Mutating a minibinder against a Bdellovibrionota protein

The target is a phosphatidic acid phosphatase type 2/haloperoxidase domain-containing protein from Bdellovibrionota: MMRHLIVLFLAISISVPSFASDEKLKVGWFSKDQIRQIVGDYPAPGSAEEAYDYQVLLEYQKTRTEAECEEAAAEKTPTLKSMFGSLLTKKEMRRVWPHFIEAYATVGLNSAISKKLFDRPRPFNANPEIVPCIPLATSKAYPSGHTMIARVFARMLSDFYPDRENEFMQRADEVALNRIIGGVHHPSDIVAGKKLGDAIYESLIKD

The starting binder has 71 residues: MEFRTPEDGIRQALEEALLGDLGPDATPEERRRLRRIVRRLERRVRDHLKELSPEEKREVFDEFRKFLRSP

Predicted complex (target, then binder):
Amino acid sequence: MMRHLIVLFLAISISVPSFASDEKLKVGWFSKDQIRQIVGDYPAPGSAEEAYDYQVLLEYQKTRTEAECEEAAAEKTPTLKSMFGSLLTKKEMRRVWPHFIEAYATVGLNSAISKKLFDRPRPFNANPEIVPCIPLATSKAYPSGHTMIARVFARMLSDFYPDRENEFMQRADEVALNRIIGGVHHPSDIVAGKKLGDAIYESLIKD
Amino acid sequence: MEFRTPEDGIRQALEEALLGDLGPDATPEERRRLRRIVRRLERRVRDHLKELSPEEKREVFDEFRKFLRSP
Repeated sequence: MMRHLIVLFLAISISVPSFASDEKLKVGWFSKDQIRQIVGDYPAPGSAEEAYDYQVLLEYQKTRTEAECEEAAAEKTPTLKSMFGSLLTKKEMRRVWPHFIEAYATVGLNSAISKKLFDRPRPFNANPEIVPCIPLATSKAYPSGHTMIARVFARMLSDFYPDRENEFMQRADEVALNRIIGGVHHPSDIVAGKKLGDAIYESLIKD
Repeated sequence: MEFRTPEDGIRQALEEALLGDLGPDATPEERRRLRRIVRRLERRVRDHLKELSPEEKREVFDEFRKFLRSP
């Protein structure tokens, strides 16, 4: 009895290392379960939260300009250069660039896993009133990959240049908003992208 | 037709995206550094995903390539 309870207690301890080890071996590379815990589910179809997503999208669709659509389209590949190149000199870009390559791949992998996990259709595939003004993506909507990477990059740039934090974070918010202006992401995709981006960033700085 | 594993082409996709970010002015040293970093990342990606089924790997890598190439 007592030995079996001790063995069960030790077996639980042994199981915990196996459970924890497998899911925490890679910095910033989250399991499906961790991702779902971090961002939660996207709004259910027909919910009030989904209706609000489309209300916001339609409001921007009504008021956006050709110039705003062109700016949004210019960010099609979510790289350090396309999103932050206008804020950095060539010398600054070369200084920081090697440190951002691993973060880029890490965000991309988490985005890929998340999009398959949630399988959310993009606004233009789910609602015929949505008319995108930027190139269409074939990937799924939730969470927003552009939002994730812009968030992570802005926080990393702020570590290199602390006096410029507000500038970088504002730029990341502009990148995220441009996805809504372009008609390719819901507001709730943006919120989830910020949450997962922040979790990835926090994981990267703990080493 | 029967080629590589589902993760084949990840190194090429990473290099293509990141060389575009460096631009045409990249020095030979910068390009060598990029290739070393990309090879390390490819190994870590393969190691991280080796517990996935072949079909799960293919789906994840298809989405990863989309992230690297499409908006």

The binder's first helix lies against target Trp97, Ile101 and Tyr104. Its second runs from target Arg94 to Trp29, and its third covers target Gly108 to Lys116. From here on, residues belong to the binder unless introduced as the target's. All structures and binding verdicts come from computed predictions, not measurements.

1. Arg40 forms a salt bridge with target Glu102, while on the third helix Glu59 touches target Lys116 and Phe64 covers target Ala105, Gly108 and Leu109. After Arg40Tyr + Glu59Phe + Phe64Leu, is binding more or less avid? Less avid, the prediction says. Tyr40 trades the bridge for target Leu25, Phe59 stays against the lysine, and Leu64 retains only target Gly108. Losing reach to target Leu109 may contribute, and the starting design remains the incumbent.

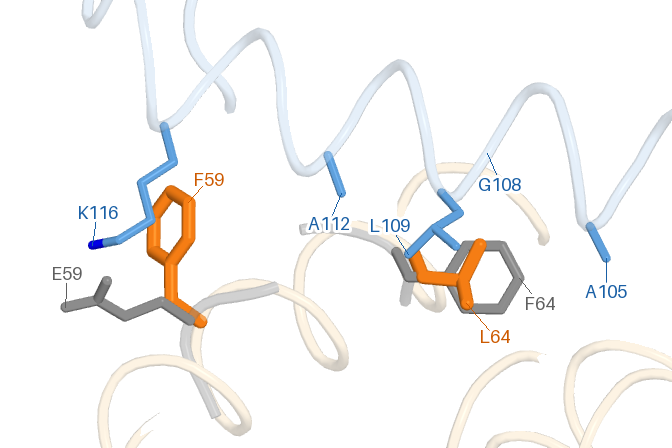
Phe64Leu and Glu59Phe beside target Gly108, Leu109 and Lys116, with old side chains gray, new ones orange and target residues blue. These views use one predicted model apiece and draw its polar contacts as dashes; the description keeps to bonds found in a majority of the models.

2. Asp25, in a loop, pairs with target Lys90, and Glu30 with target Arg94; Asp47 has no lasting contact. What does Asp25Glu + Glu30Gln + Asp47Trp do to engagement? It is predicted to weaken it. Both salt bridges disappear, and Trp47 finds no partner. This basic patch probably needs negative charge at the right distance, since even the acidic Glu25 loses its hold.

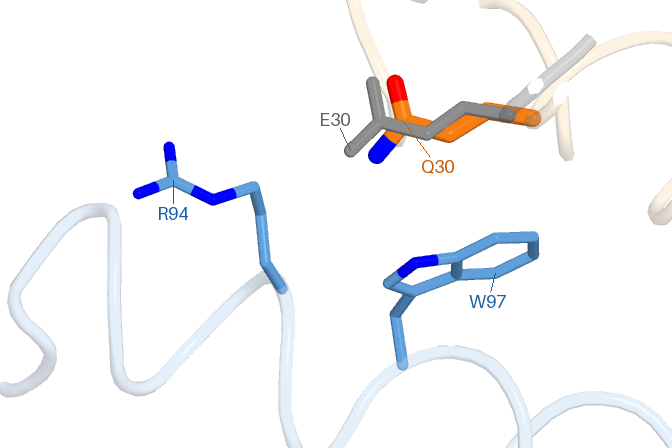
Glu30Gln beside target Arg94 and Trp97.

3. Glu59 meets target Lys116, Lys66 meets target Ser139, and the terminal Pro71 only grazes the surface. Is Glu59Val + Lys66Asp + Pro71Phe likely to strengthen binding? No, modelled binding weakens. Val59 keeps its neighbor and Phe71 gains target Lys76, but Asp66 disengages and Glu63 leaves target Lys116. Aspartate may be too short to reach the target's loop.

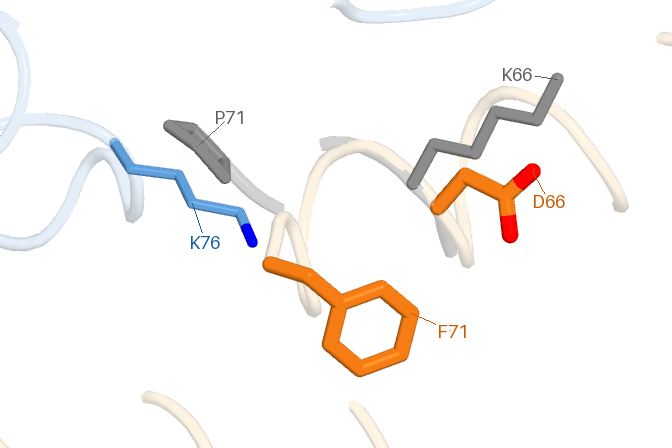
Pro71Phe and Lys66Asp with target Lys76, the old binder overlaid on the new pose.

4. Leu49, on the second helix, brushes target Leu109, while Glu59 and Lys66 rest against target Lys116 and Ser139. Where does Leu49Ile + Glu59Arg + Lys66Thr stand relative to the incumbent? Behind it in predicted binding. Neither Ile49 nor Thr66 holds a contact, and Arg59 sits against target Lys116. Neighboring positive charges and another short residue at 66 are both plausible costs.

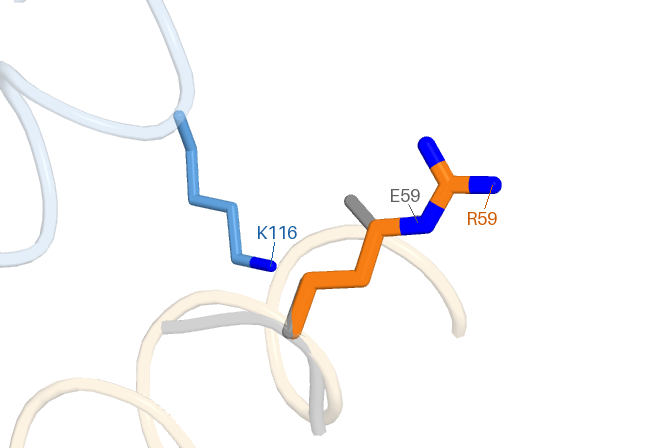
Glu59Arg beside target Lys116.

5. Val60 and Leu68, on the third helix, touch target Ile113 and Tyr104, and Ser70 skims target Lys76 and Pro78. Would you expect Val60Ser + Leu68Met + Ser70Trp to help? No, it is expected to hinder engagement severely. No reliable bound arrangement emerges, so contacts cannot explain the result. Putting polar serine at a hydrophobic contact is one possible cause.

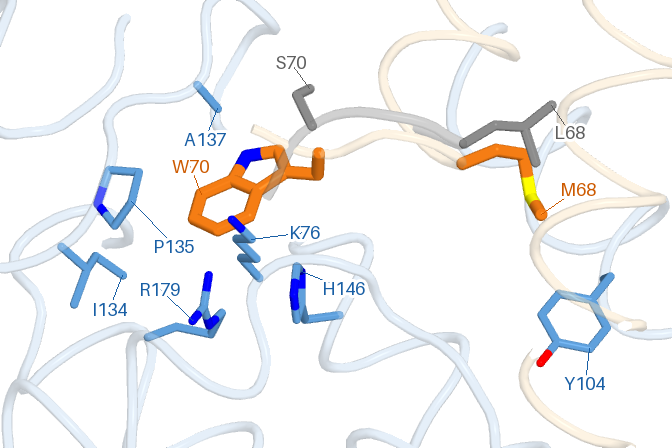
Ser70Trp and Leu68Met with target Lys76, Tyr104, Ala137 and His146.

6. On the second helix, Arg33 touches target Pro98, and Arg44 meets target Trp29 and bridges to target Glu102; Ser70 sits loosely in the tail. Is Arg33Ile + Arg44Trp + Ser70Val a stronger binder? No, it is computed to be weaker. Trp44 spreads over target Val27, Gly28, Trp29 and Leu109, and Val70 reaches target Lys76. However, Ile33 loses contact and Val45 leaves target Trp29, so the bulky ring may displace existing packing.

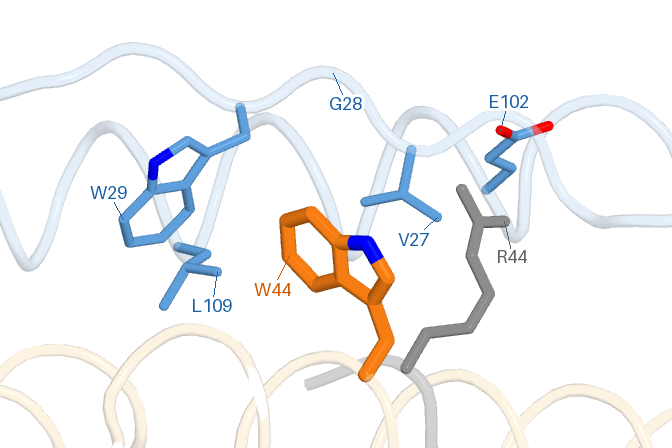
Arg44Trp among target Val27, Trp29, Glu102 and Leu109.

7. Leu22 touches target Trp97, Glu30 pairs with target Arg94, and Phe67 occupies a pocket including target Pro78, Gly108, Gly145 and Ile149. After Leu22Val + Glu30Asp + Phe67Asp, does the binder hold more or less avidly? Less avidly, by prediction. Val22 and Asp30 keep their partners, while Asp67 abandons the pocket for a salt bridge to target Lys115 and a hydrogen bond to target Ser139. These polar links probably cannot repay the loss of a buried ring.

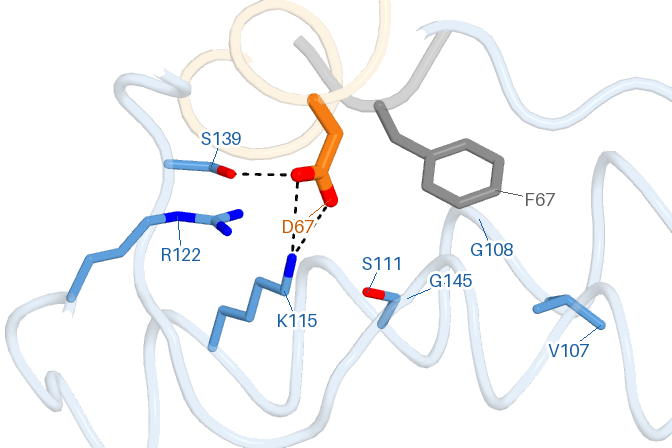
Phe67Asp with target Gly108, Lys115, Ser139 and Gly145.

8. Leu18, on the first helix, lies against target Ile101 and Tyr104, Arg44 engages target Trp29 and Glu102, and Ser70 skims target Lys76. What does Leu18Ile + Arg44Lys + Ser70Gly do to engagement? Predicted engagement becomes far stronger, and this variant is the new incumbent. Ile18 adds target Trp97, Lys44 hydrogen-bonds to the backbone of target Leu25, and Gly70 remains peripheral. Leu14 and Ala17 now reach target Tyr104, while Asp21 shifts from target Thr79 toward Leu80. The first helix seems better seated on the aromatic surface, though no single mutation can take the credit.

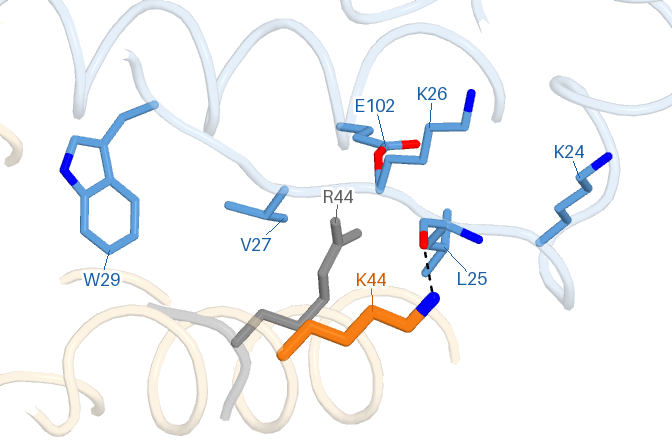
Arg44Lys with target Leu25, Val27, Trp29 and Glu102.

9. In this incumbent, Gly20 grazes target Lys81, Leu22 touches target Arg94 and Trp97, and Leu68 meets target Tyr104. Is Gly20Trp + Leu22Thr + Leu68Met likely to strengthen binding? No, computed binding falls sharply. Trp20 finds no partner, Thr22 keeps only target Trp97, and Met68 stays put. Farther away, Arg33 loses a salt bridge to target Asp22 and Ile37 leaves target Leu25, suggesting that the second helix has shifted.

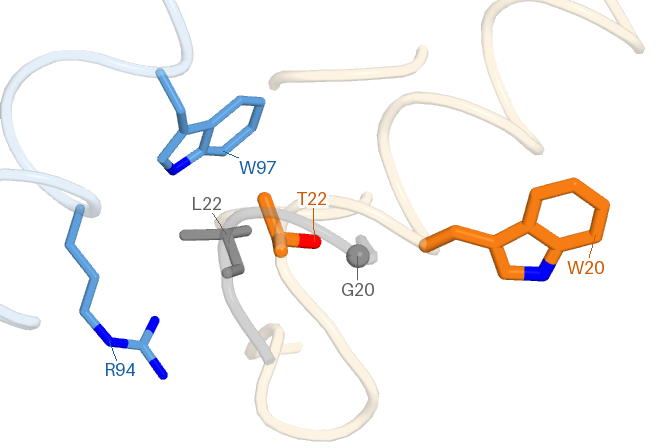
Leu22Thr and Gly20Trp with target Arg94 and Trp97.

10. Arg33 pairs with target Asp22, Lys44 bonds to the backbone of target Leu25, and Val45 touches target Leu109. Where does Arg33Trp + Lys44Trp + Val45Thr stand against the incumbent? Behind it, as modelled. Trp33 contacts target Phe19, Trp97, Pro98 and Ile101, Trp44 covers target Val27 to Trp29, and Thr45 nearly lets go. The added aromatic surface apparently fails to offset the lost polar links and looser packing.

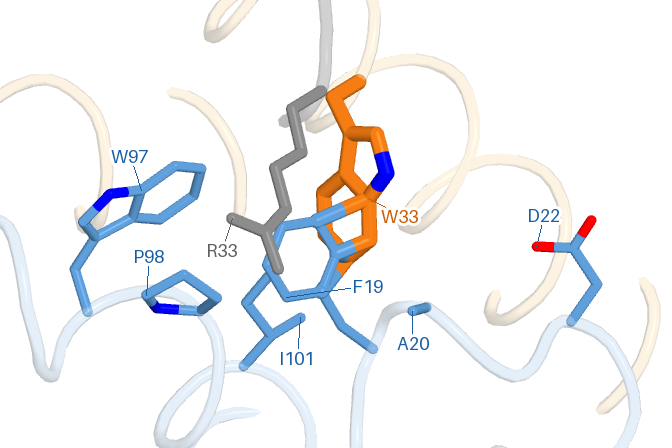
Arg33Trp among target Phe19, Asp22, Trp97 and Pro98.

11. Ala17 touches target Tyr104, Ile37 nestles among target Asp22, Leu25 and Ile101, and His48 meets target Trp29 and bonds to the backbone of target Val27. Would you expect Ala17Leu + Ile37Arg + His48Leu to help? No, it is predicted to hinder engagement. Leu17 adds target Thr79, but Leu14 loses target Tyr104 and Ala105. Arg37 turns toward the backbone of target Pro98, and leucine cannot make histidine's hydrogen bond. A looser grip on the target's N-terminal stretch may be responsible.

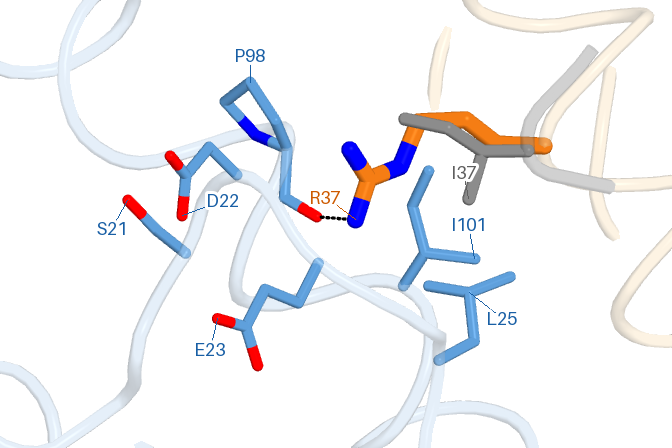
Ile37Arg with target Asp22, Leu25, Pro98 and Ile101.

12. Ile10 brushes target Leu109, Arg33 bridges to target Asp22, and Leu34 lies against target Trp97 and Ile101. Is Ile10Glu + Arg33Ile + Leu34Ala a stronger binder? No, it is modelled as far weaker. Glu10 has no stable partner, while Ile33 and Ala34 retain only target Trp97. Removing a salt bridge and adjacent hydrophobic bulk together probably undermines the second helix's hold.

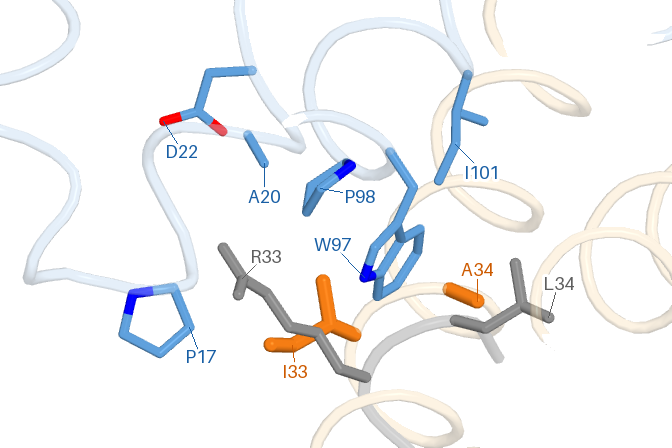
Arg33Ile and Leu34Ala with target Asp22, Trp97, Pro98 and Ile101.

13. Arg33 and Ile37 both meet target Asp22, and Phe67 fills its pocket beside target Val107 and Gly108. After Arg33Ala + Ile37Val + Phe67Leu, is binding more or less avid? Less avid, according to the prediction. Ala33 disengages, Val37 keeps only target Ile101, and Leu67 holds target Pro78, Gly145 and Ile149 but misses the rest of the pocket. Each replacement is smaller, so insufficient reach is a likely explanation.

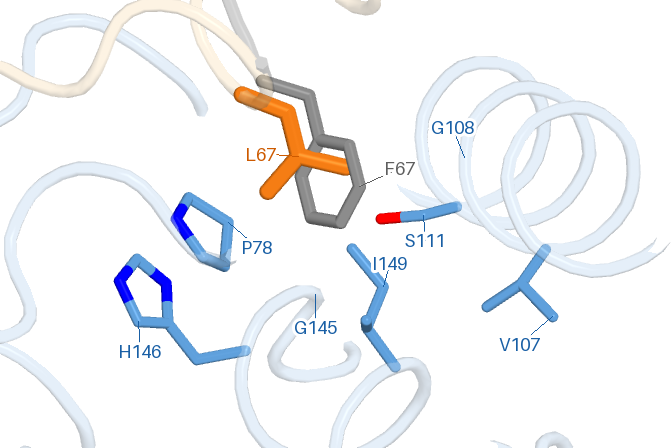
Phe67Leu among target Pro78, Val107, Gly108, Gly145 and Ile149.

14. Leu41 sits among target Val27, Ile101 and Ala105, Lys44 bonds to target Leu25, and Phe67 occupies the same pocket. What does Leu41His + Lys44Trp + Phe67Thr do to engagement? It is expected to weaken it greatly. His41 touches only target Glu102, Trp44 trades the hydrogen bond for target Val27 and Trp29, and Thr67 scarcely reaches the pocket. Making two hydrophobic anchors polar probably accounts for much of the drop.

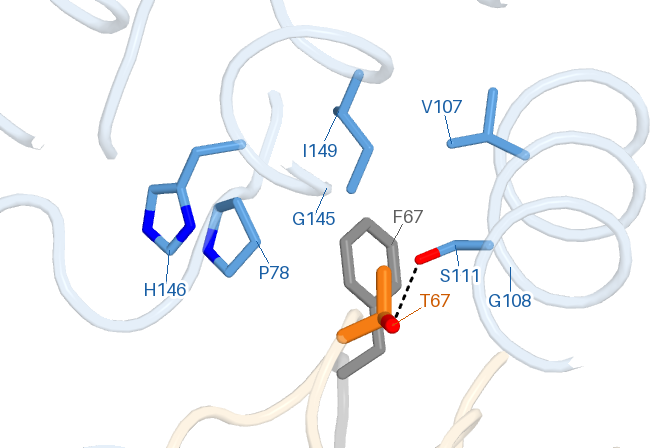
Phe67Thr with target Pro78, Ser111 and Ile149.

15. Arg40 bonds to the backbone of target Asp22 and touches target Leu25, Phe64 covers target Ala105, Gly108 and Leu109, and Pro71 grazes the target's loops. Is Arg40Ile + Phe64Gln + Pro71Leu likely to strengthen binding? Yes, predicted binding improves, and this variant becomes the incumbent. Ile40 lies against target Asp22 and Glu23, Gln64 retains target Gly108 and Leu109, and Leu71 stays marginal. Arg36 gains target Phe19, and Lys44 adds a bond to the backbone of target Glu23. A closer fit along the target's N-terminal stretch may explain the gain, which belongs to the mutations jointly.

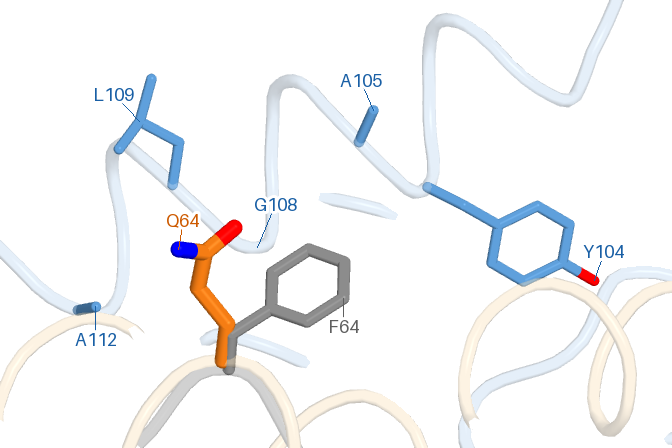
Phe64Gln beside target Ala105, Gly108 and Leu109.

The best design carries Leu18Ile + Arg40Ile + Arg44Lys + Phe64Gln + Ser70Gly + Pro71Leu and is predicted to bind far better than the start, with a confidently modelled interface: MEFRTPEDGIRQALEEAILGDLGPDATPEERRRLRRIVRILERKVRDHLKELSPEEKREVFDEQRKFLRGL

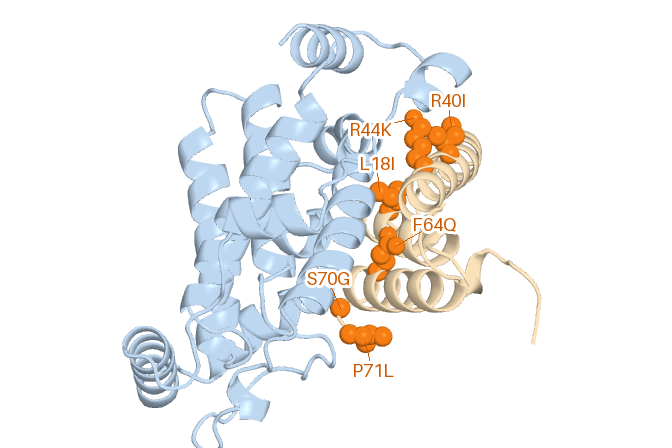
The final complex, with the target pale blue, the binder pale orange and side chains that differ from the start as orange spheres.

What, then, does this target want? The predictions favor a hydrophobic center, with Leu14, Ile18, Leu22, Leu34, Ile37 and Leu41 covering target Trp97, Ile101, Tyr104 and Ala105. They also favor phenylalanine at 67, in the pocket by target Pro78 and Ile149.

Around that center they favor well-placed polar groups: Asp25 and Glu30 facing target Lys90 and Arg94, Arg33 facing target Asp22, Lys44 and His48 bonding to the target's N-terminal backbone, and Lys66 reaching the loop at target Thr138. Position 40 accepts isoleucine, and 64 need not be aromatic.

They disfavor shrinking 66 or 67, replacing Arg33, putting tryptophan at 44, and making the hydrophobic center smaller or more polar. Because every variant combines mutations, each preference is an inference, firmest where the pattern repeats.